Substitutions in a Minibinder Against a Homing Endonuclease

Target, a homing endonuclease: MKPIPLEVLESVFYDPDTGEAHCDLGKIKRMADGFVYVHPRLGQFSLARVLWKLETGEDPGEFYIDHKDTDPFNNVFSNLRKASPSQNQHNKSLNKNNTSGVKGVYWCTRAKKWRGRILVGGKCVWSKNFTELEDAAREISRARAELHGEFSRDS

Starting binder: MTREEVREKVRALLEEVLAAGPDGEPPKSQAFARRFAQVLESRNMSRKFLEAFLDFVRRRIAELEAEAQ

Predicted starting complex, target first:
Amino acid sequence: MKPIPLEVLESVFYDPDTGEAHCDLGKIKRMADGFVYVHPRLGQFSLARVLWKLETGEDPGEFYIDHKDTDPFNNVFSNLRKASPSQNQHNKSLNKNNTSGVKGVYWCTRAKKWRGRILVGGKCVWSKNFTELEDAAREISRARAELHGEFSRDS
Amino acid sequence: MTREEVREKVRALLEEVLAAGPDGEPPKSQAFARRFAQVLESRNMSRKFLEAFLDFVRRRIAELEAEAQ
């Protein structure tokens, strides 16, 4: 992922207590999966990544910045967190029934929750819903280790 | 208003909030004003941006001061 240039940081101001952001050069566009800052020359950047670097001074680098409450438009700083590319794709796939990048975890659009399932011999032996992808990923990994630990071992 | 007139209006507003603060724990409006005074002084802003920035600063200061009441 491209680093956030100083020129972009200088074009945006941000209130971390309200999540409100404004820009001088370019635009902030509301997309289906969150806000995007569009620089006329440098292209597009995730607004959450721009705001993270503004507030922390740290470029997110290989990490994405996602939203703890799963509302991608809530950019209050306390709602932002660093996430691996796999975790961020799960959050960005809200309302999609695609694989989460975590085996056995998918977004359930009707329940508005992450659902984890483990099949053994074609039978569901574990199923649980979670509000947060991180919780689903953690719990399914733990459950999988307990259910499959006698056959396979991962940390 | 010219770009410089808008910039000075924003500066004067922020400085007024900073000057009026109490001796003890600063209110949230002062912390806000300190942050955005730094933004104002560190950046070259267009007139359009400064007008939006002025409206933003006015609104947020008023909200923060009302919360303190």

All structures and outcomes described here are computed predictions, and no binding has been measured.

Round 1. V39I/R43P/S46V/R59Q is predicted to be strongly deleterious relative to the starting design, which remains the baseline. The binder's loop residue Arg43 hydrogen-bonds to the target backbone at Leu9 and Val12, Ser46 bonds to target Asp24, and Arg59 forms a salt bridge with target Glu20. The variant, which cannot be placed reliably, removes all three side chains together.

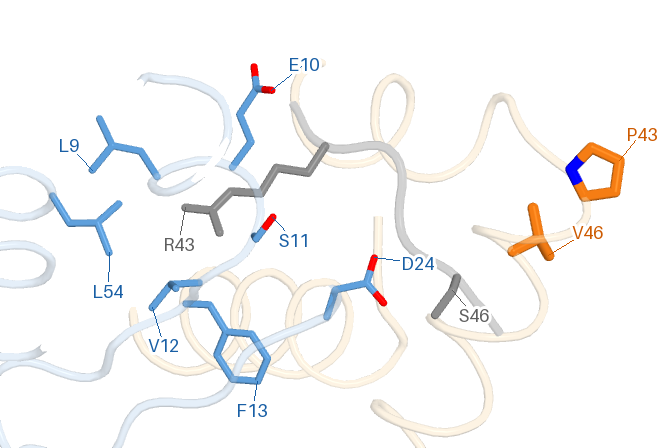
R43P and S46V overlaid on the baseline pose near target Leu9, Val12 and Asp24, with old side chains gray, new ones orange and target residues blue. These views use one predicted model apiece and draw its polar contacts as dashes; only those that persist from model to model count as bonds in the text.

Round 2. R35M/R43M/S46Y/F53Y ranks far worse, with no dependable pose. In the baseline, Arg35 on the binder's second helix pairs with target Glu55 and bonds to the backbone of target Tyr14. Methionine keeps much of arginine's length but lacks its charge and hydrogen-bond donors, a plausible cost at both 35 and 43.

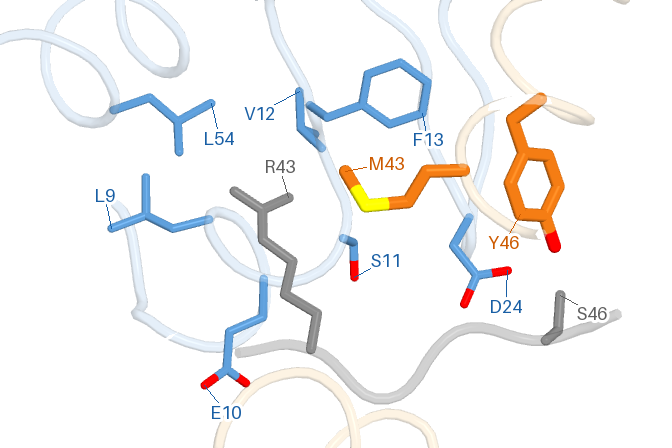
R43M and S46Y overlaid near target Leu9, Val12 and Asp24.

Round 3. R35M/V39L/S46R/R59H is expected to reduce affinity sharply. The binder gives up the arginines that pair with target Glu55 and Glu20. Arg46 might in principle pair with target Asp24, but the model finds no convincing arrangement in which to judge this.

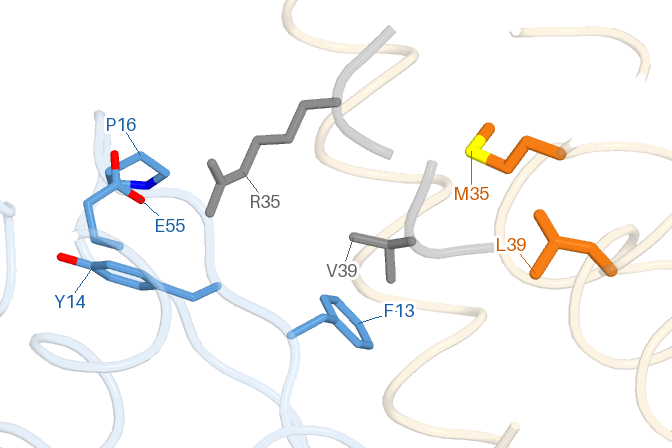
R35M and V39L overlaid near target Phe13, Tyr14, Pro16 and Glu55.

Round 4. F32W/R43M/N44G/S46Q is a much poorer predicted binder, and its placement is uncertain. Binder Phe32 and Asn44 only graze target Asp15 and Asp24, respectively, so the loss of the hydrogen-bonding Arg43 and Ser46 seems the likelier cause.

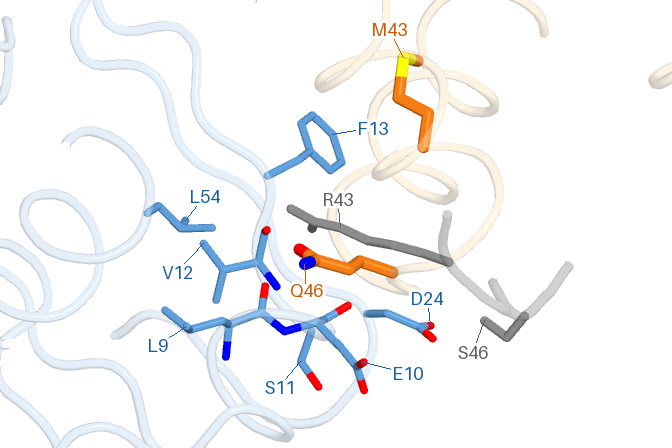
R43M and S46Q overlaid near target Leu9, Val12 and Asp24.

Round 5. R35Y/F49Y ranks far below the baseline and yields no trustworthy complex. Phe49, on the binder's third helix, lies against target Phe13, His22, Cys23 and Asp24. An added hydroxyl may be hard to accommodate there, although the loss of the binder's Arg35 salt bridge could equally be responsible.

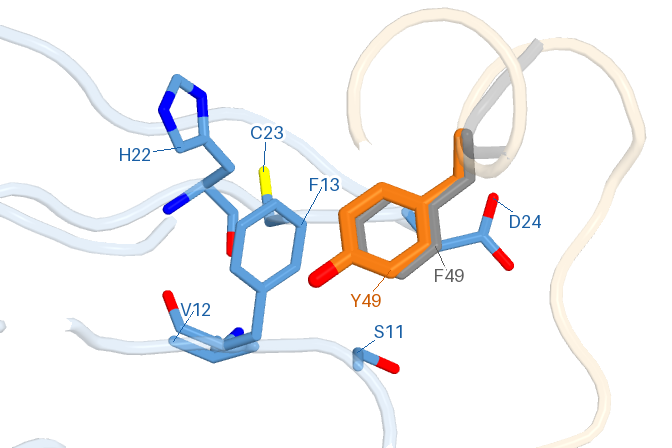
F49Y overlaid near target Phe13, His22, Cys23 and Asp24.

Round 6. For F32M/R43S, the predicted effect is severely deleterious, with no settled pose. Serine is probably too short to reach the target backbone at Leu9 and Val12 as binder Arg43 does, though the change at the peripheral Phe32 may contribute.

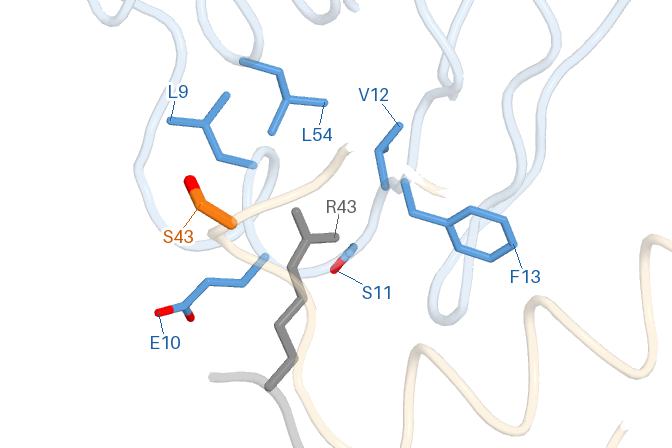
R43S overlaid near target Leu9, Glu10 and Val12.

Round 7. L14I is a poorer predicted binder. Leu14, in the binder's first helix, has no persistent contact with the target, so contacts do not explain why the pose becomes unreliable. A β-branched side chain might disturb the binder's own packing.

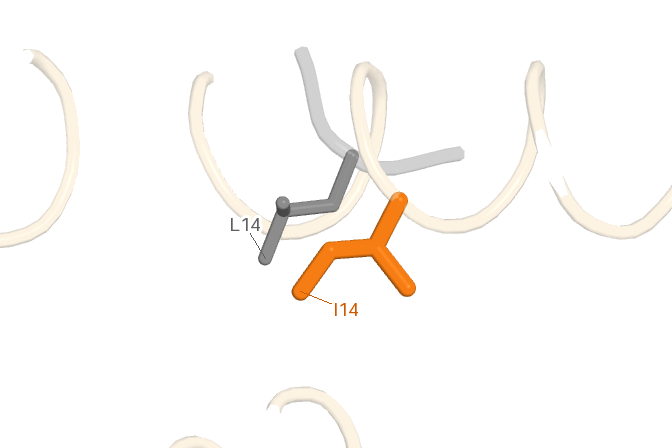
L14I, with no target residue close enough to be drawn.

Round 8. R35D/M45I/F56V/R59P is expected to lower affinity greatly, and no credible pose emerges. Aspartate replaces the binder arginine paired with target Glu55, inviting repulsion. Valine removes the ring that covers target Phe13, Asp15, Glu20 and His22, while proline forfeits a salt bridge and may distort the third helix.

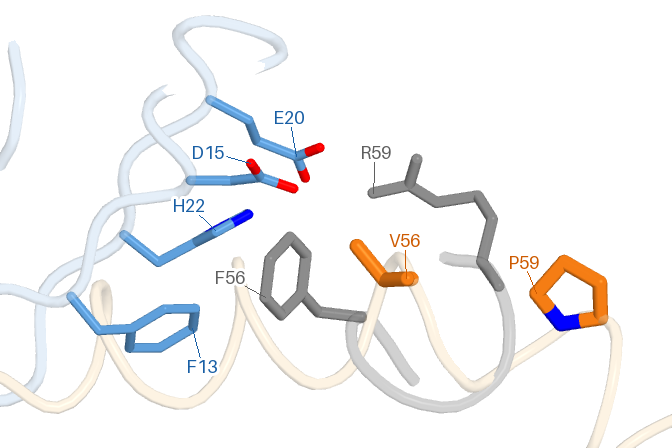
F56V and R59P overlaid near target Phe13, Asp15, Glu20 and His22.

Round 9. E16G/E25P/F49L/A52E ranks much worse, leaving the binding mode undefined. Of these binder positions, only 49 contacts the target steadily. Leucine shrinks that side chain, glycine may loosen the first helix, and Glu52 brings negative charge toward an acidic surface; their effects cannot be separated.

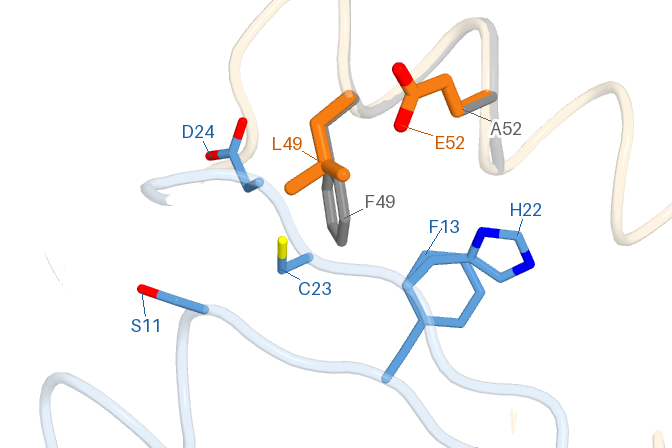
F49L and A52E overlaid near target Phe13, His22 and Asp24.

Round 10. R7K/F49L is predicted to be deleterious, again without a secure pose. Binder Arg7 makes no lasting target contact, which suggests, without proving, that replacing the ring beside target Phe13 and Cys23 is costly in this background.

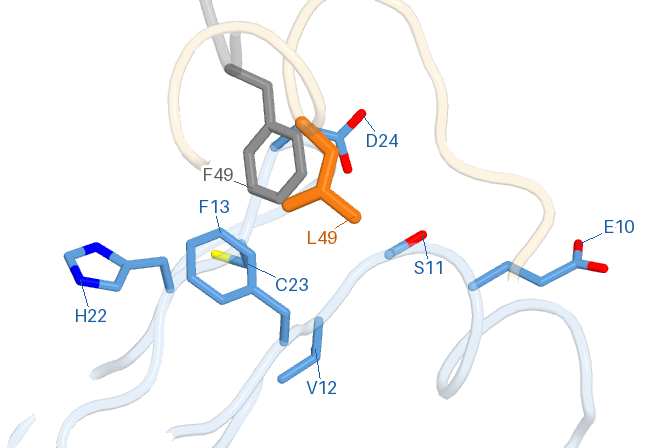
F49L near target Phe13, His22, Cys23 and Asp24.

Round 11. V39L/F56Y is expected to enhance affinity greatly and becomes the baseline. Binder Tyr56 keeps the packing on target Phe13, Asp15 and Glu20, loses that on His22, and adds hydrogen bonds to Asp15 and Thr18. Its hydroxyl appears to suit this polar edge of the site. Leu39 has no steady contact, so the tyrosine is the likelier contributor, though it is not tested alone. Elsewhere, binder Phe49 gains contact with target Ser11 and Val12, and binder Arg35 loses its backbone hydrogen bond.

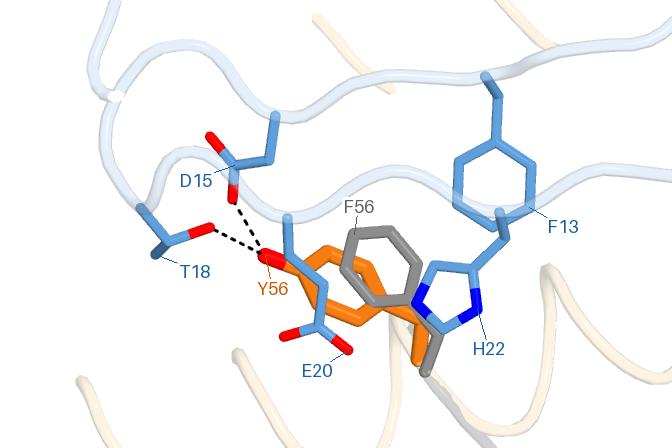
F56Y with target Phe13, Asp15, Thr18, Glu20 and His22.

Round 12. F49L alone ranks far worse than the new baseline and cannot be positioned with confidence. Binder Phe49 spans target Ser11, Val12, Phe13, Cys23 and Asp24, and the smaller leucine may fill this space less well while its neighbours are unchanged.

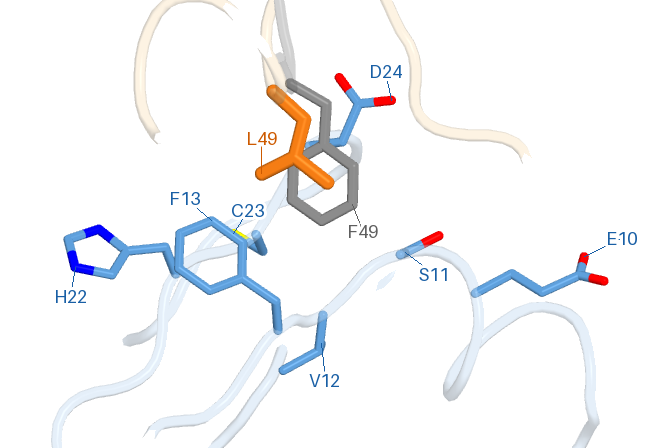
F49L overlaid near target Ser11, Val12, Phe13, Cys23 and Asp24.

Round 13. R43I/S46H/F49M/R59L is a far poorer predicted binder, with an unresolved pose. Isoleucine and leucine cannot reproduce the binder arginines' bonds to the target backbone and Glu20. The serine bonded to target Asp24 and the ring at 49 go at the same time, so no single cause can be assigned.

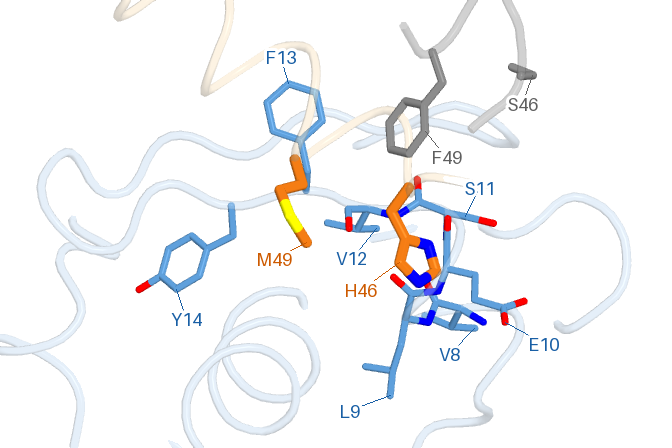
F49M and S46H overlaid near target residues Val8 to Tyr14.

Round 14. F53M is predicted to be deleterious. On the binder's third helix, methionine packs against target Phe13 just as phenylalanine does, and binder Phe32 gains contact with target Asp15. The contacts offer no clear explanation, although ring-to-ring packing may be preferable in this setting.

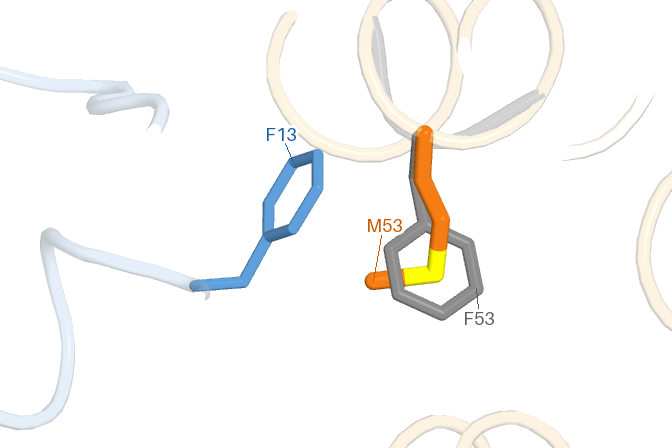
F53M beside target Phe13.

Round 15. D23A/E25Y/F49L/F53M is predicted to be beneficial, and all four substitutions are carried forward. Binder Leu49 and Met53 keep the contacts of the phenylalanines they replace, while loop residues Ala23 and Tyr25 make no steady ones. Binder Arg35 gains a salt bridge to target Asp17 and Tyr56 regains target His22, but Arg43 stops packing on target Glu10 and Arg60 loses its bridge to target Asp15.

F49L and F53M each rank worse alone, so context evidently matters. The two may repack well together around target Phe13, or removing two binder carboxylates may ease the approach to an acidic site.

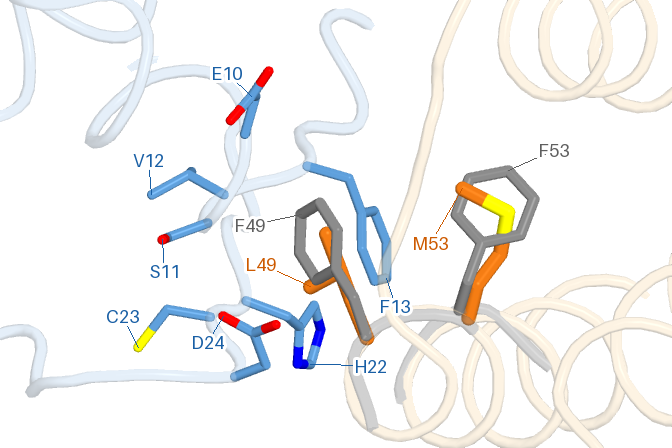
F49L and F53M near target Phe13, Cys23 and Asp24, with the old binder laid onto the new pose.

Round 16. R34D/R43L is expected to reduce affinity markedly, and the complex is poorly defined. Leucine cannot supply binder Arg43's hydrogen bonds to target Leu9 and Val12. Position 34 has no regular contact, but the pair also makes the binder more negative, which may be unfavorable here.

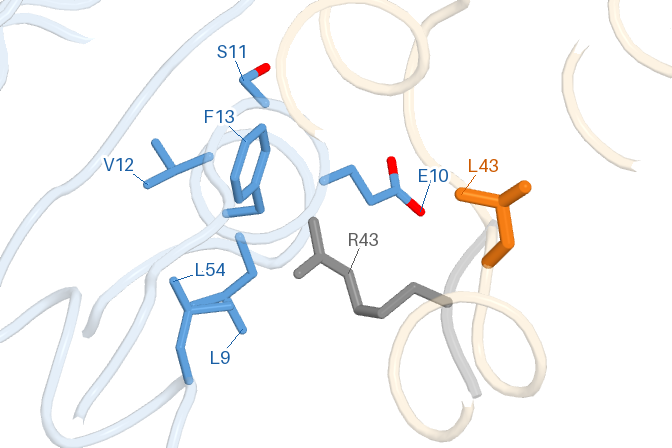
R43L overlaid near target Leu9, Glu10 and Val12.

Round 17. P26S ranks far worse, with no reliable placement. Binder Pro26 has no consistent target contact, leaving the result unexplained by the interface. Its rigidity may help shape the loop leading into the second helix.

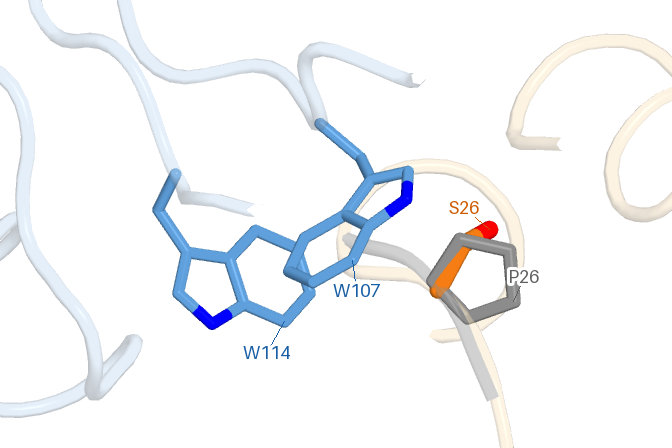
P26S overlaid near target Trp107 and Trp114.

Round 18. A52R is a better predicted binder and joins the baseline. Ala52, on the binder's third helix, only brushes target Phe13, whereas arginine packs on target His22 and hydrogen-bonds to the backbone of target Cys23. The gain belongs to this one substitution, and probably reflects a side chain long enough to reach the target strand and donate a bond to it.

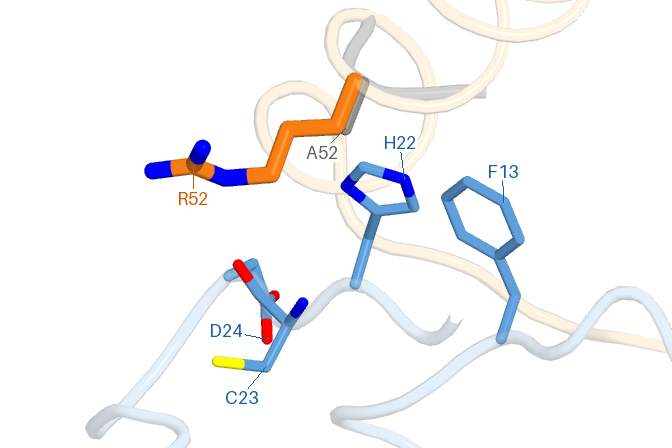
A52R with target Phe13, His22, Cys23 and Asp24.

Round 19. F32L/L39F/L49E/R59K is predicted to be highly deleterious and gives no firm pose. Glutamate at binder position 49 puts a negative charge where leucine packs against target Phe13, Cys23 and Asp24, a likely mismatch. Lys59 retains the charge that pairs with target Glu20, and positions 32 and 39 are marginal, but none can be excluded.

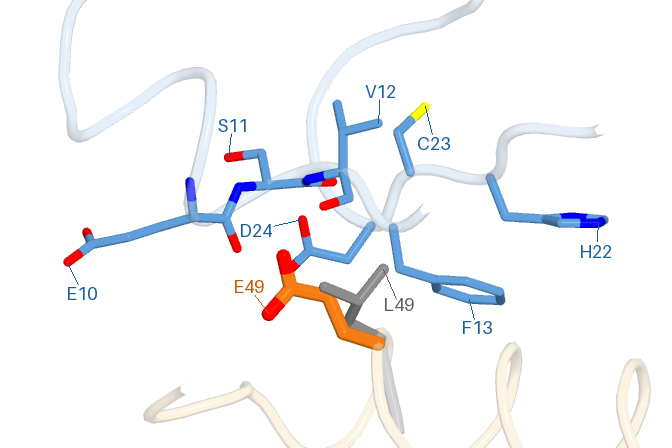
L49E overlaid near target Phe13, Cys23 and Asp24.

The best design is that of round 18, which carries D23A/E25Y/V39L/F49L/A52R/F53M/F56Y. It ranks far better than the start, and its interface is predicted with confidence.

Final binder: MTREEVREKVRALLEEVLAAGPAGYPPKSQAFARRFAQLLESRNMSRKLLERMLDYVRRRIAELEAEAQ

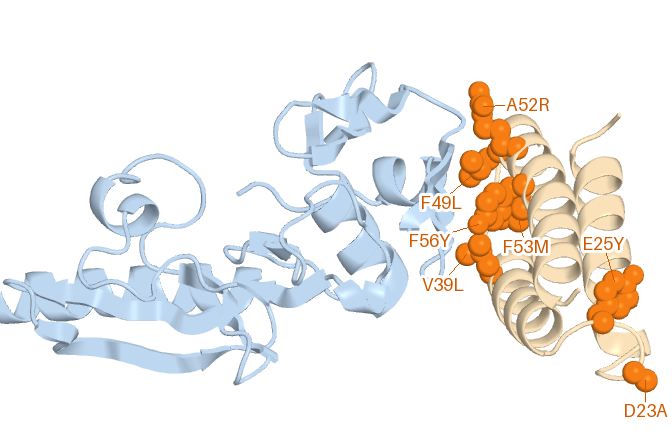
The final complex, with the target pale blue, the binder pale orange and side chains that differ from the start as orange spheres.

The predictions favor a hydrophobic centre on target Phe13, supplied by binder Phe36, Leu49, Met53 and the ring of Tyr56, whose hydroxyl bonds to target Asp15 and Thr18. Leucine and methionine are favored over phenylalanine at 49 and 53 only when introduced together with D23A/E25Y.

Around this centre, the models favor hydrogen-bond donors and positive charge. Binder Arg35 pairs with target Asp17 and Glu55, and Arg59 with Glu20. Binder Arg43 reaches the target backbone at Leu9 and Val12, Arg52 reaches it at Cys23, and Ser46 bonds to target Asp24. Every variant replacing Arg35, Arg43, Ser46 or Arg59 ranks far worse, although each carries other substitutions too. The predictions argue against removing these groups, adding acidic side chains facing the site, or assuming that residues without steady target contacts, such as binder Leu14 and Pro26, are free to change.